# Designing a nanobody against a Streptomyces peptidase inhibitor family I36 protein

Target sequence: MGHTGRCASSHICLYYGSGESGAKFTRAYDDNSAKITLAIPDLAGYTFDSSGSGAGQAVKNNAASAEIYGSHCSMWVYYNSNYGGNIDYFGDSSYGQLWYTYNQNASLKAGCP

Starting nanobody, numbered sequentially along the chain: EVQLQESGGGLVQAGGSLRLSCAASGSTLSNYGVGWYRQAPGKQREVVAVIFPDGDTRYVDSVKGRFTISRDNAKNTVYLQMNSLKPEDTAVYYCNVYSVTDVDLVEWGKGTLVTVSS

This is the structural model for those sequences.
């Protein structure tokens, strides 16, 4: 059965738990620009800052699922810092498990190119 | 640019099977990640299965063992074989392609409806 998300419009979310569960990390991107407007070359130094399992823990290499909420917008989650390695892709208001980057999520980009 | 056409949706009884196809034109799929997503009424679009450029595949837990994504590079087509279908699999299924190297290269299909009756 489908999931209704916990991510605000024009935001991305990384979740500590599988199934978009637990504490989240969220950032806005600019859905009015036809290009990448959110770029985090290293998730080091960020924490899951909502309530729930994993709250206060580091985001880097510690997320299990992800979500983007925005039509025609995309997020790429990377295995390595500086946008390297394998990726998990999310777009067009979608959500799912981090597969290649499960607990290896190190950088990300998002926007509406 | 890449153009996508899904086919293979329809009405099927629980326990049945369907094979969805996503045919691409304008560029080869071998350089892209290709995913199947589904959207049930009133829900967000869920990532169901992905086949990566290296041929690796991944599935959401609810379809593991039942669904198989595959790629036929000669036909420039990606398939989703859906077995042991359940009513909760009812949704519009979309294929999506994205470049692993060029963030400007993303394309979605128009969707194909799968209805699973009990």
């Amino acid at each position: 059965m489908g999931h209704t998300g916990r991510c605000a419009s024009s935001h991305i979310c990384l979740y500590y738990g599988s199934g978009e569960s637990g504490a989240k990390f969220t950032r806005a991107y600019d859905d009015n620009s036809a290009k990448i407007t959110l770029a985090i070359p290293d998730l080091a130094g960020y924490t899951f800052d909502s309530s729930g399992s994993g709250a206060g823990q580091a985001v880097k290499n510690n997320a299990a699922s992800a979500e983007i909420y925005g039509s025609h917008c995309s997020m790429w989650v990377y295995y390595n810092s500086n946008y390297g390695g394998n990726i998990d892709y999310f777009g067009d208001s979608s959500y799912g498990q981090l597969w290649y980057t499960y607990n290896q999520n190190a950088s990300l980009k998002a926007g509406c190119p | 640019e890449v153009q996508l056409q899904e086919s293979g949706g329809g009405l099927v009884q629980a326990g049945g099977s369907l094979r969805l196809s996503c045919a691409a034109s304008g560029s080869t799929l071998s350089n892209y990640g290709v995913g199947w997503y589904r959207q049930a009424p009133g829900k967000q679009r869920e990532v169901v299965a992905v086949i990566f450029p290296d041929g690796d595949t991944r599935y959401v837990d609810s379809v593991k063992g039942r669904f198989t994504i595959s790629r036929d590079n000669a036909k420039n087509t990606v398939y989703l074989q859906m077995n042991s279908l359940k009513p909760e699999d009812t949704a519009v299924y979309y294929c999506n392609v994205y470049s692993v190297t060029d963030v400007d290269l993303v394309e979605w299909g128009k969707g194909t409806l799968v209805t699973v009756s009990s």

All structures here are computed, as is every judgment of whether a mutation helps, harms or preserves binding.

## The CDR loops at target I87, Y89 and Y100

If the binder takes on V100→I in CDR3, its engagement with the target is predicted to improve. Both side chains rest against target I87, so the contacts alone do not explain the gain. This mutant becomes the baseline.

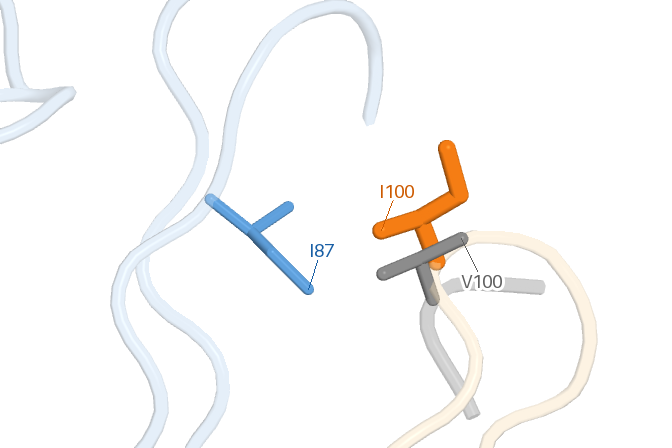
V100→I beside target I87, with the old side chain gray, the new one orange and the target blue. Each close-up shows one of several predicted models, with close polar atoms joined by dashes; the description keeps to bonds found in a majority of the models.

The CDR2 mutant D56→Y/Y59→L has far weaker predicted binding than the baseline. Binder D56 normally touches and hydrogen-bonds to target Y100, while binder Y59 only grazes target W99. The mutant yields no reliable pose, so what happens to these contacts is unknown.

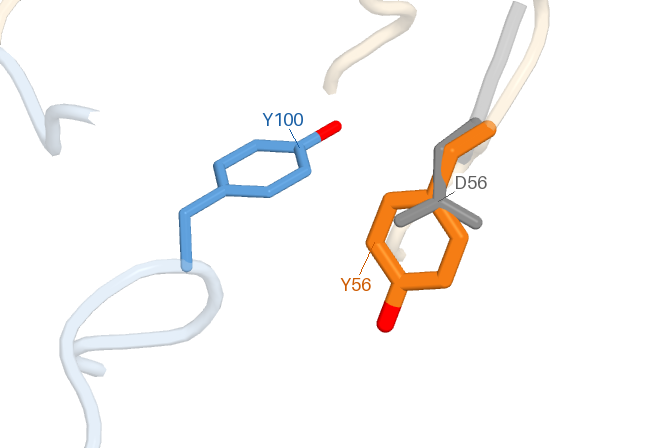
D56→Y near target Y100, overlaid on the baseline's pose.

The model says N96→D in CDR3 severely weakens the interface. Binder N96 lies against target Y89, and with aspartate there the complex cannot be placed confidently. Since the two side chains are nearly the same shape, the likely problem is a negative charge partly buried beside an aromatic ring.

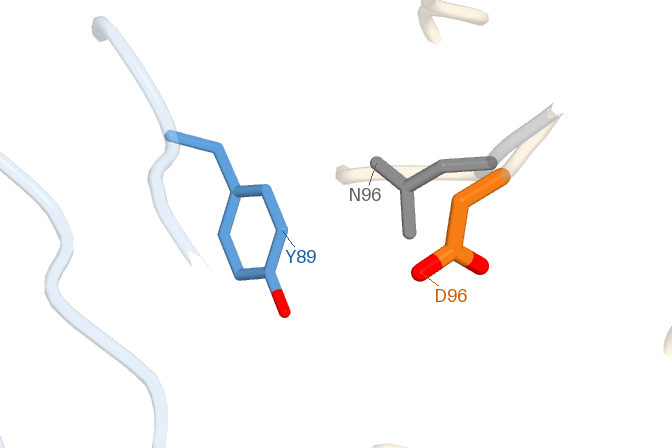
N96→D near target Y89, overlaid on the baseline's pose.

With F52→Q/R58→K in CDR2, engagement is expected to improve. Glutamine keeps the phenylalanine's contact with target Y100 but gives up target I87, and lysine lies on target W99 and Y100 as arginine does. Binder Q44 and D56 each lose a backbone hydrogen bond, so the contacts offer no clear reason for the gain. Both mutations join the baseline.

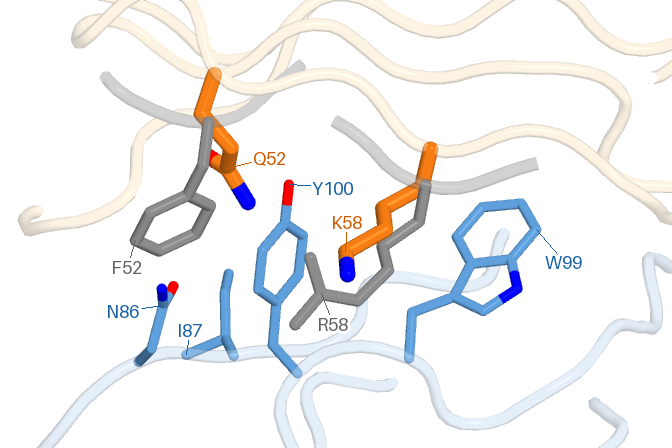
F52→Q/R58→K with target N86, I87, W99 and Y100.

For the CDR3 mutant Y98→F/S99→N, computed binding falls far below the baseline. Binder Y98 spans target I87 and Y89, whereas phenylalanine reaches only Y89, and the new asparagine settles against I87. Binder V106 leaves target W76 and Y89 as binder L105 meets target W76 and P113, suggesting that the loop shifts unfavorably.

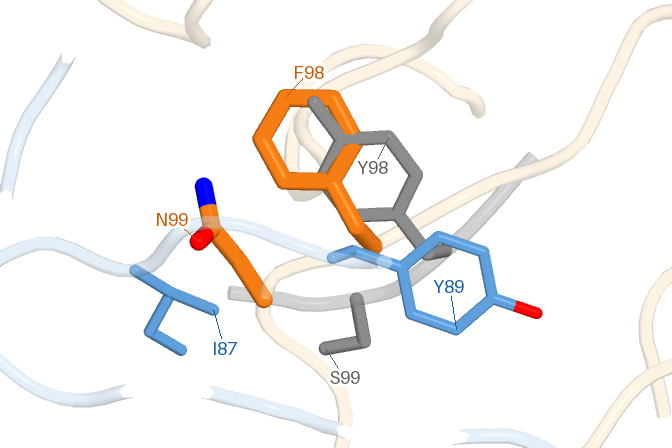
Y98→F/S99→N beside target I87 and Y89.

## CDR2 and CDR3 at target W99 and W76

According to the model, V50→Y/V103→M badly weakens the interface. Binder V50 sits against target W99, and binder V103 against target W76. Larger side chains may crowd these tryptophans, but without a trustworthy pose neither mutation can be singled out.

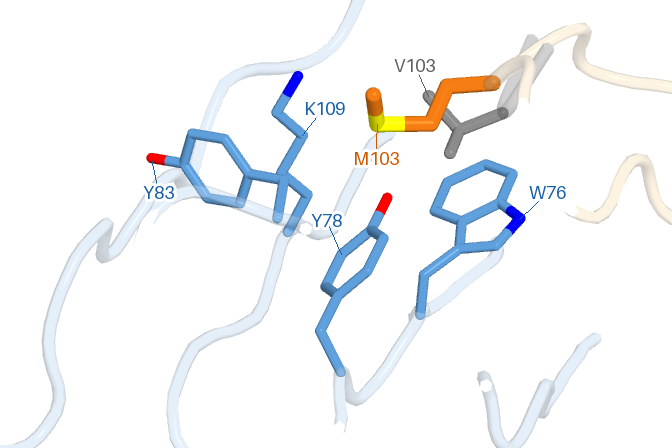
V103→M among target W76, Y78, Y83 and K109.

If the binder adopts Q52→S/V103→T, its engagement will likely be impaired. Threonine keeps the valine's contact with target W76, though with a more polar surface, while the short serine scarcely reaches target Y100, on which glutamine rests. Either change could account for the loss.

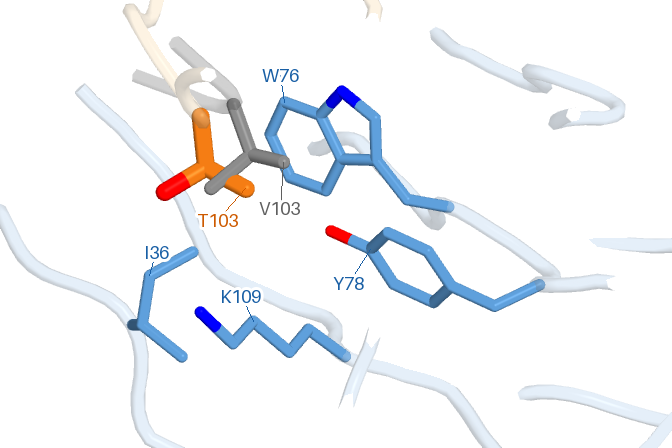
V103→T among target I36, W76, Y78 and K109.

## CDR1 and CDR3 around target I87

The mutant G33→N/I100→T has far stronger predicted binding than the baseline. In CDR1, glycine makes no lasting contact and asparagine only brushes target I87. In CDR3, threonine rests on I87 just as isoleucine does.

The larger changes are next door. Binder S99 gains a backbone hydrogen bond to target W76, and binder T101 meets target I36 and hydrogen-bonds to target Y78, although framework Y37 leaves target S94. The pair may seat CDR3 better, but the credit cannot be divided. Both mutations enter the baseline.

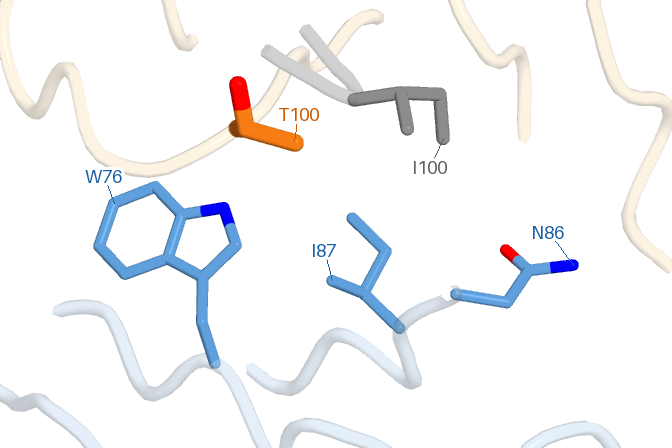
I100→T with target W76, N86 and I87.

## The flanks at target Y100 and K35

The model finds that D56→Y/Y59→D weakens the interface. Tyrosine at binder position 56 loses the aspartate's hydrogen bond to target Y100 and hardly touches it, while position 59 stays marginal to target W99. A new contact between binder K43 and target G2 does not compensate. Both mutants carrying D56→Y fare poorly, which suggests that the short hydrogen-bond acceptor suits this spot.

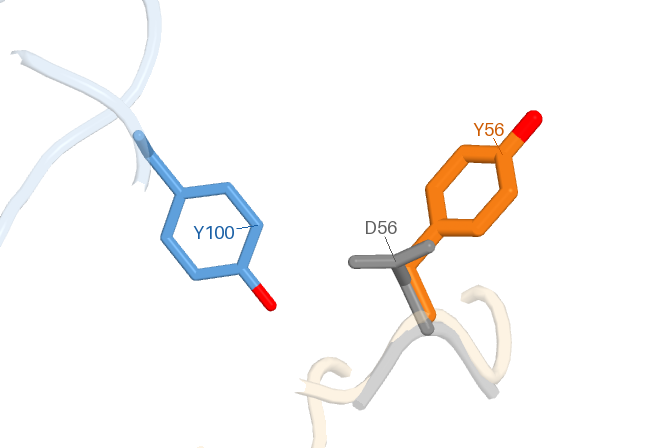
D56→Y beside target Y100.

With Q52→I/D104→Y, engagement is expected to stay about the same. Isoleucine still touches target Y100 but cannot make the hydrogen bond that binder Q52 now forms with target N86. Tyrosine trades binder D104's salt bridge with target K35 for packing against target P113. The recently gained contacts of binder S99 and T101 also vanish as binder V103 reaches target I36, so new packing may offset the lost polar bonds. The baseline is unchanged.

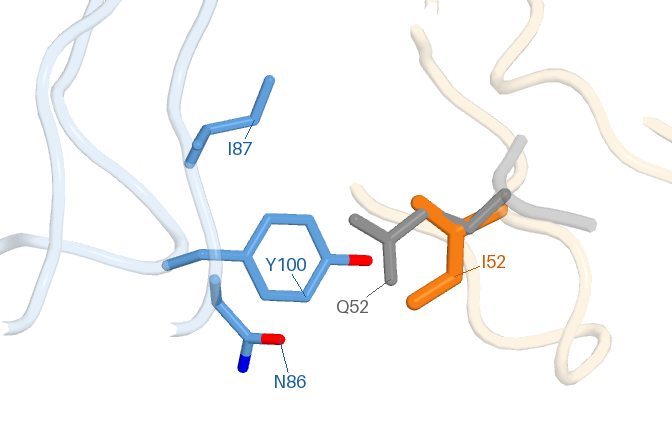
Q52→I with target N86, I87 and Y100.

## The aromatic contacts of CDR3 and CDR2

Predicted binding of Y98→W/D102→A is far weaker than the baseline's. Tryptophan covers target I87 and Y89 as tyrosine does, and alanine gives up only a faint contact with target W76. Elsewhere some contacts appear, but binder S99 loses its bond to target W76, and binder V47 and D56 lose packing on target G96 and Y100, respectively. The larger ring may be nudging the whole binder out of position.

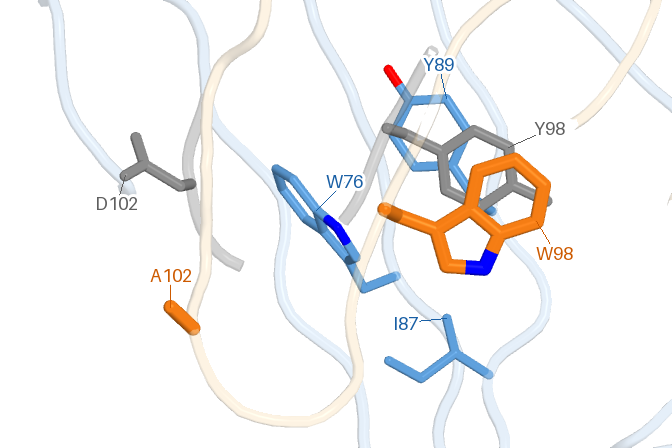
Y98→W/D102→A with target W76, I87 and Y89.

The model has V50→F/K58→R weakening the interface sharply. Phenylalanine adds target Y100 to the valine's contact with target W99, and arginine touches both, as lysine does. However, framework V47 loses its packing on target F90 and G96 and its backbone hydrogen bond with target Y95. Since earlier baselines accommodate arginine, the likelier cause is a bulky ring at position 50 prying the framework away.

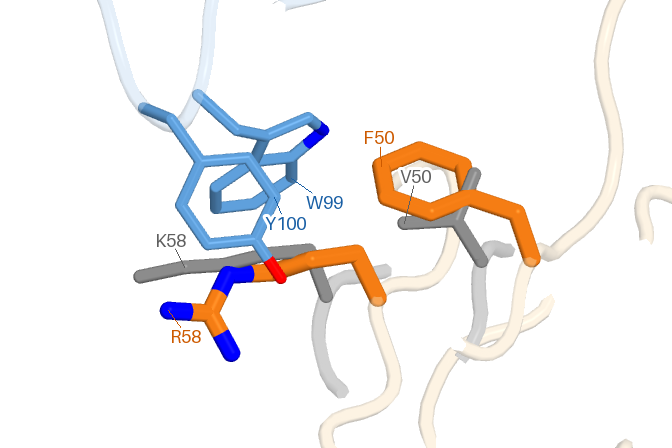
V50→F/K58→R against target W99 and Y100.

If the binder takes on K58→E/Y59→R, its engagement will likely be greatly impaired. Binder K58 lies across target W99 and Y100, whose rings can favor a long, positively charged side chain, while binder Y59 is peripheral. Glutamate is shorter and reverses that charge, and the mutant finds no dependable pose.

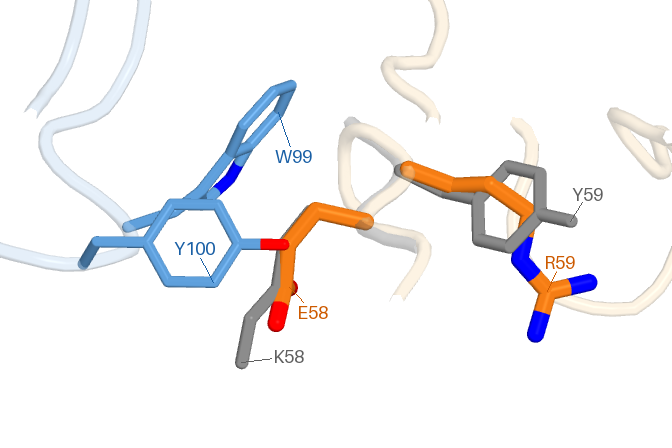
K58→E/Y59→R near target W99 and Y100, overlaid on the baseline's pose.

## The rim and center of the interface

For Y59→R/D104→T, computed binding is on par with the baseline, which stays in place. Arginine, like tyrosine, only skims target W99. Threonine drops the salt bridge to target K35 and brushes target P113, while binder T101 loses its contacts and binder V103 gains target I36. The salt bridge again looks dispensable, and the tolerance of Y59→R points to K58→E as the trouble in the previous mutant.

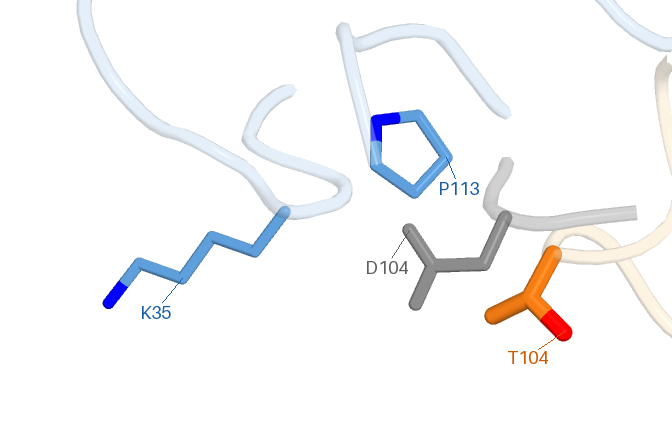
D104→T near target K35 and P113.

The model says Y59→W leaves the interface about as strong as before. Either ring makes only glancing contact with target W99, and a new backbone hydrogen bond between binder D61 and target Q97 brings no evident benefit. The baseline keeps its tyrosine.

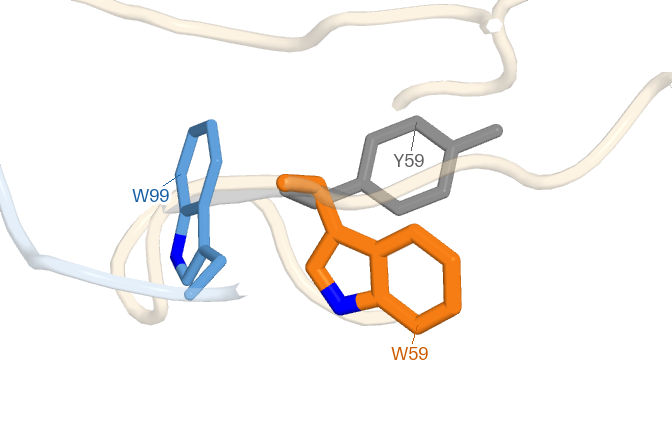
Y59→W beside target W99.

With Q52→N/Y98→H, engagement is predicted to drop steeply, and no credible pose emerges. Asparagine may be too short to bridge target N86 and Y100 as glutamine does, and histidine offers target I87 and Y89 a smaller, more polar ring than tyrosine. Every replacement of binder Y98 accompanies a large loss, though always alongside a second mutation.

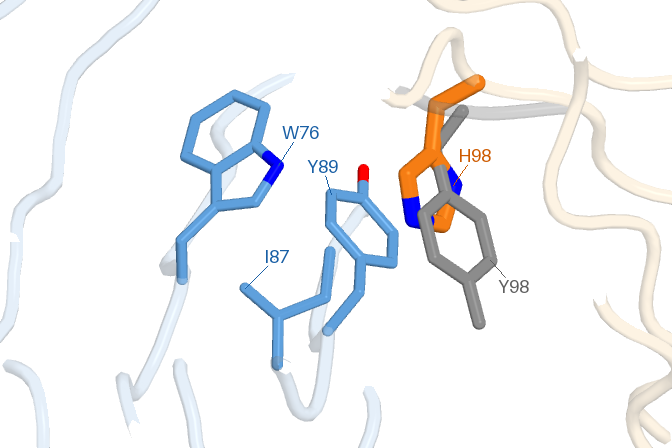
Y98→H near target W76, I87 and Y89, overlaid on the baseline's pose.

## The interface as a whole

The best design carries G33→N/F52→Q/R58→K/V100→T and is predicted to bind far better than the starting nanobody.

Final sequence: EVQLQESGGGLVQAGGSLRLSCAASGSTLSNYNVGWYRQAPGKQREVVAVIQPDGDTKYVDSVKGRFTISRDNAKNTVYLQMNSLKPEDTAVYYCNVYSTTDVDLVEWGKGTLVTVSS

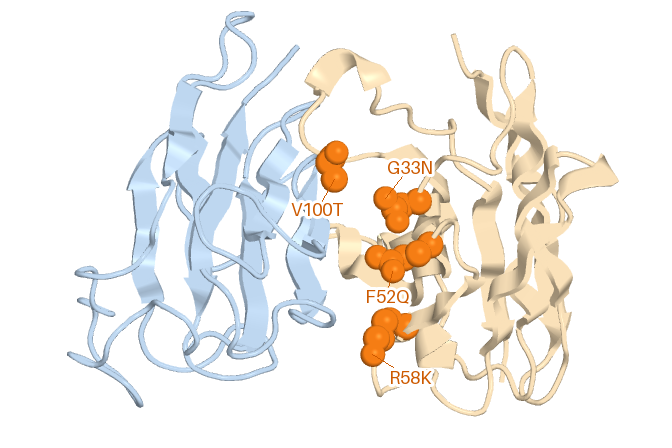
The final complex, with the target pale blue, the binder pale orange and the mutated side chains as orange spheres.

The predictions favor a binder whose framework lies flush against the target. Binder R45 and V47 make backbone hydrogen bonds along target S93 to Y95, and R45 adds a salt bridge to target D92. Binder Q44, E46 and W108 complete this surface, which is left unmutated throughout.

At target W99 and Y100, the favored CDR2 has a compact valine at 50, glutamine at 52, aspartate at 56 and a long, positive side chain at 58. At target I87 and Y89, the favored CDR3 has neutral asparagine at 96, tyrosine at 98 and threonine at 100, the last paired with CDR1 N33. Binder V103 and V106 supply small hydrophobic surfaces for target W76.

Binder positions 59 and 104 appear more forgiving. The predictions argue against aromatic bulk at 50 or 56, shortening 52, negative charge at 58 or 96, and replacing Y98, although only N96→D among these is tested on its own.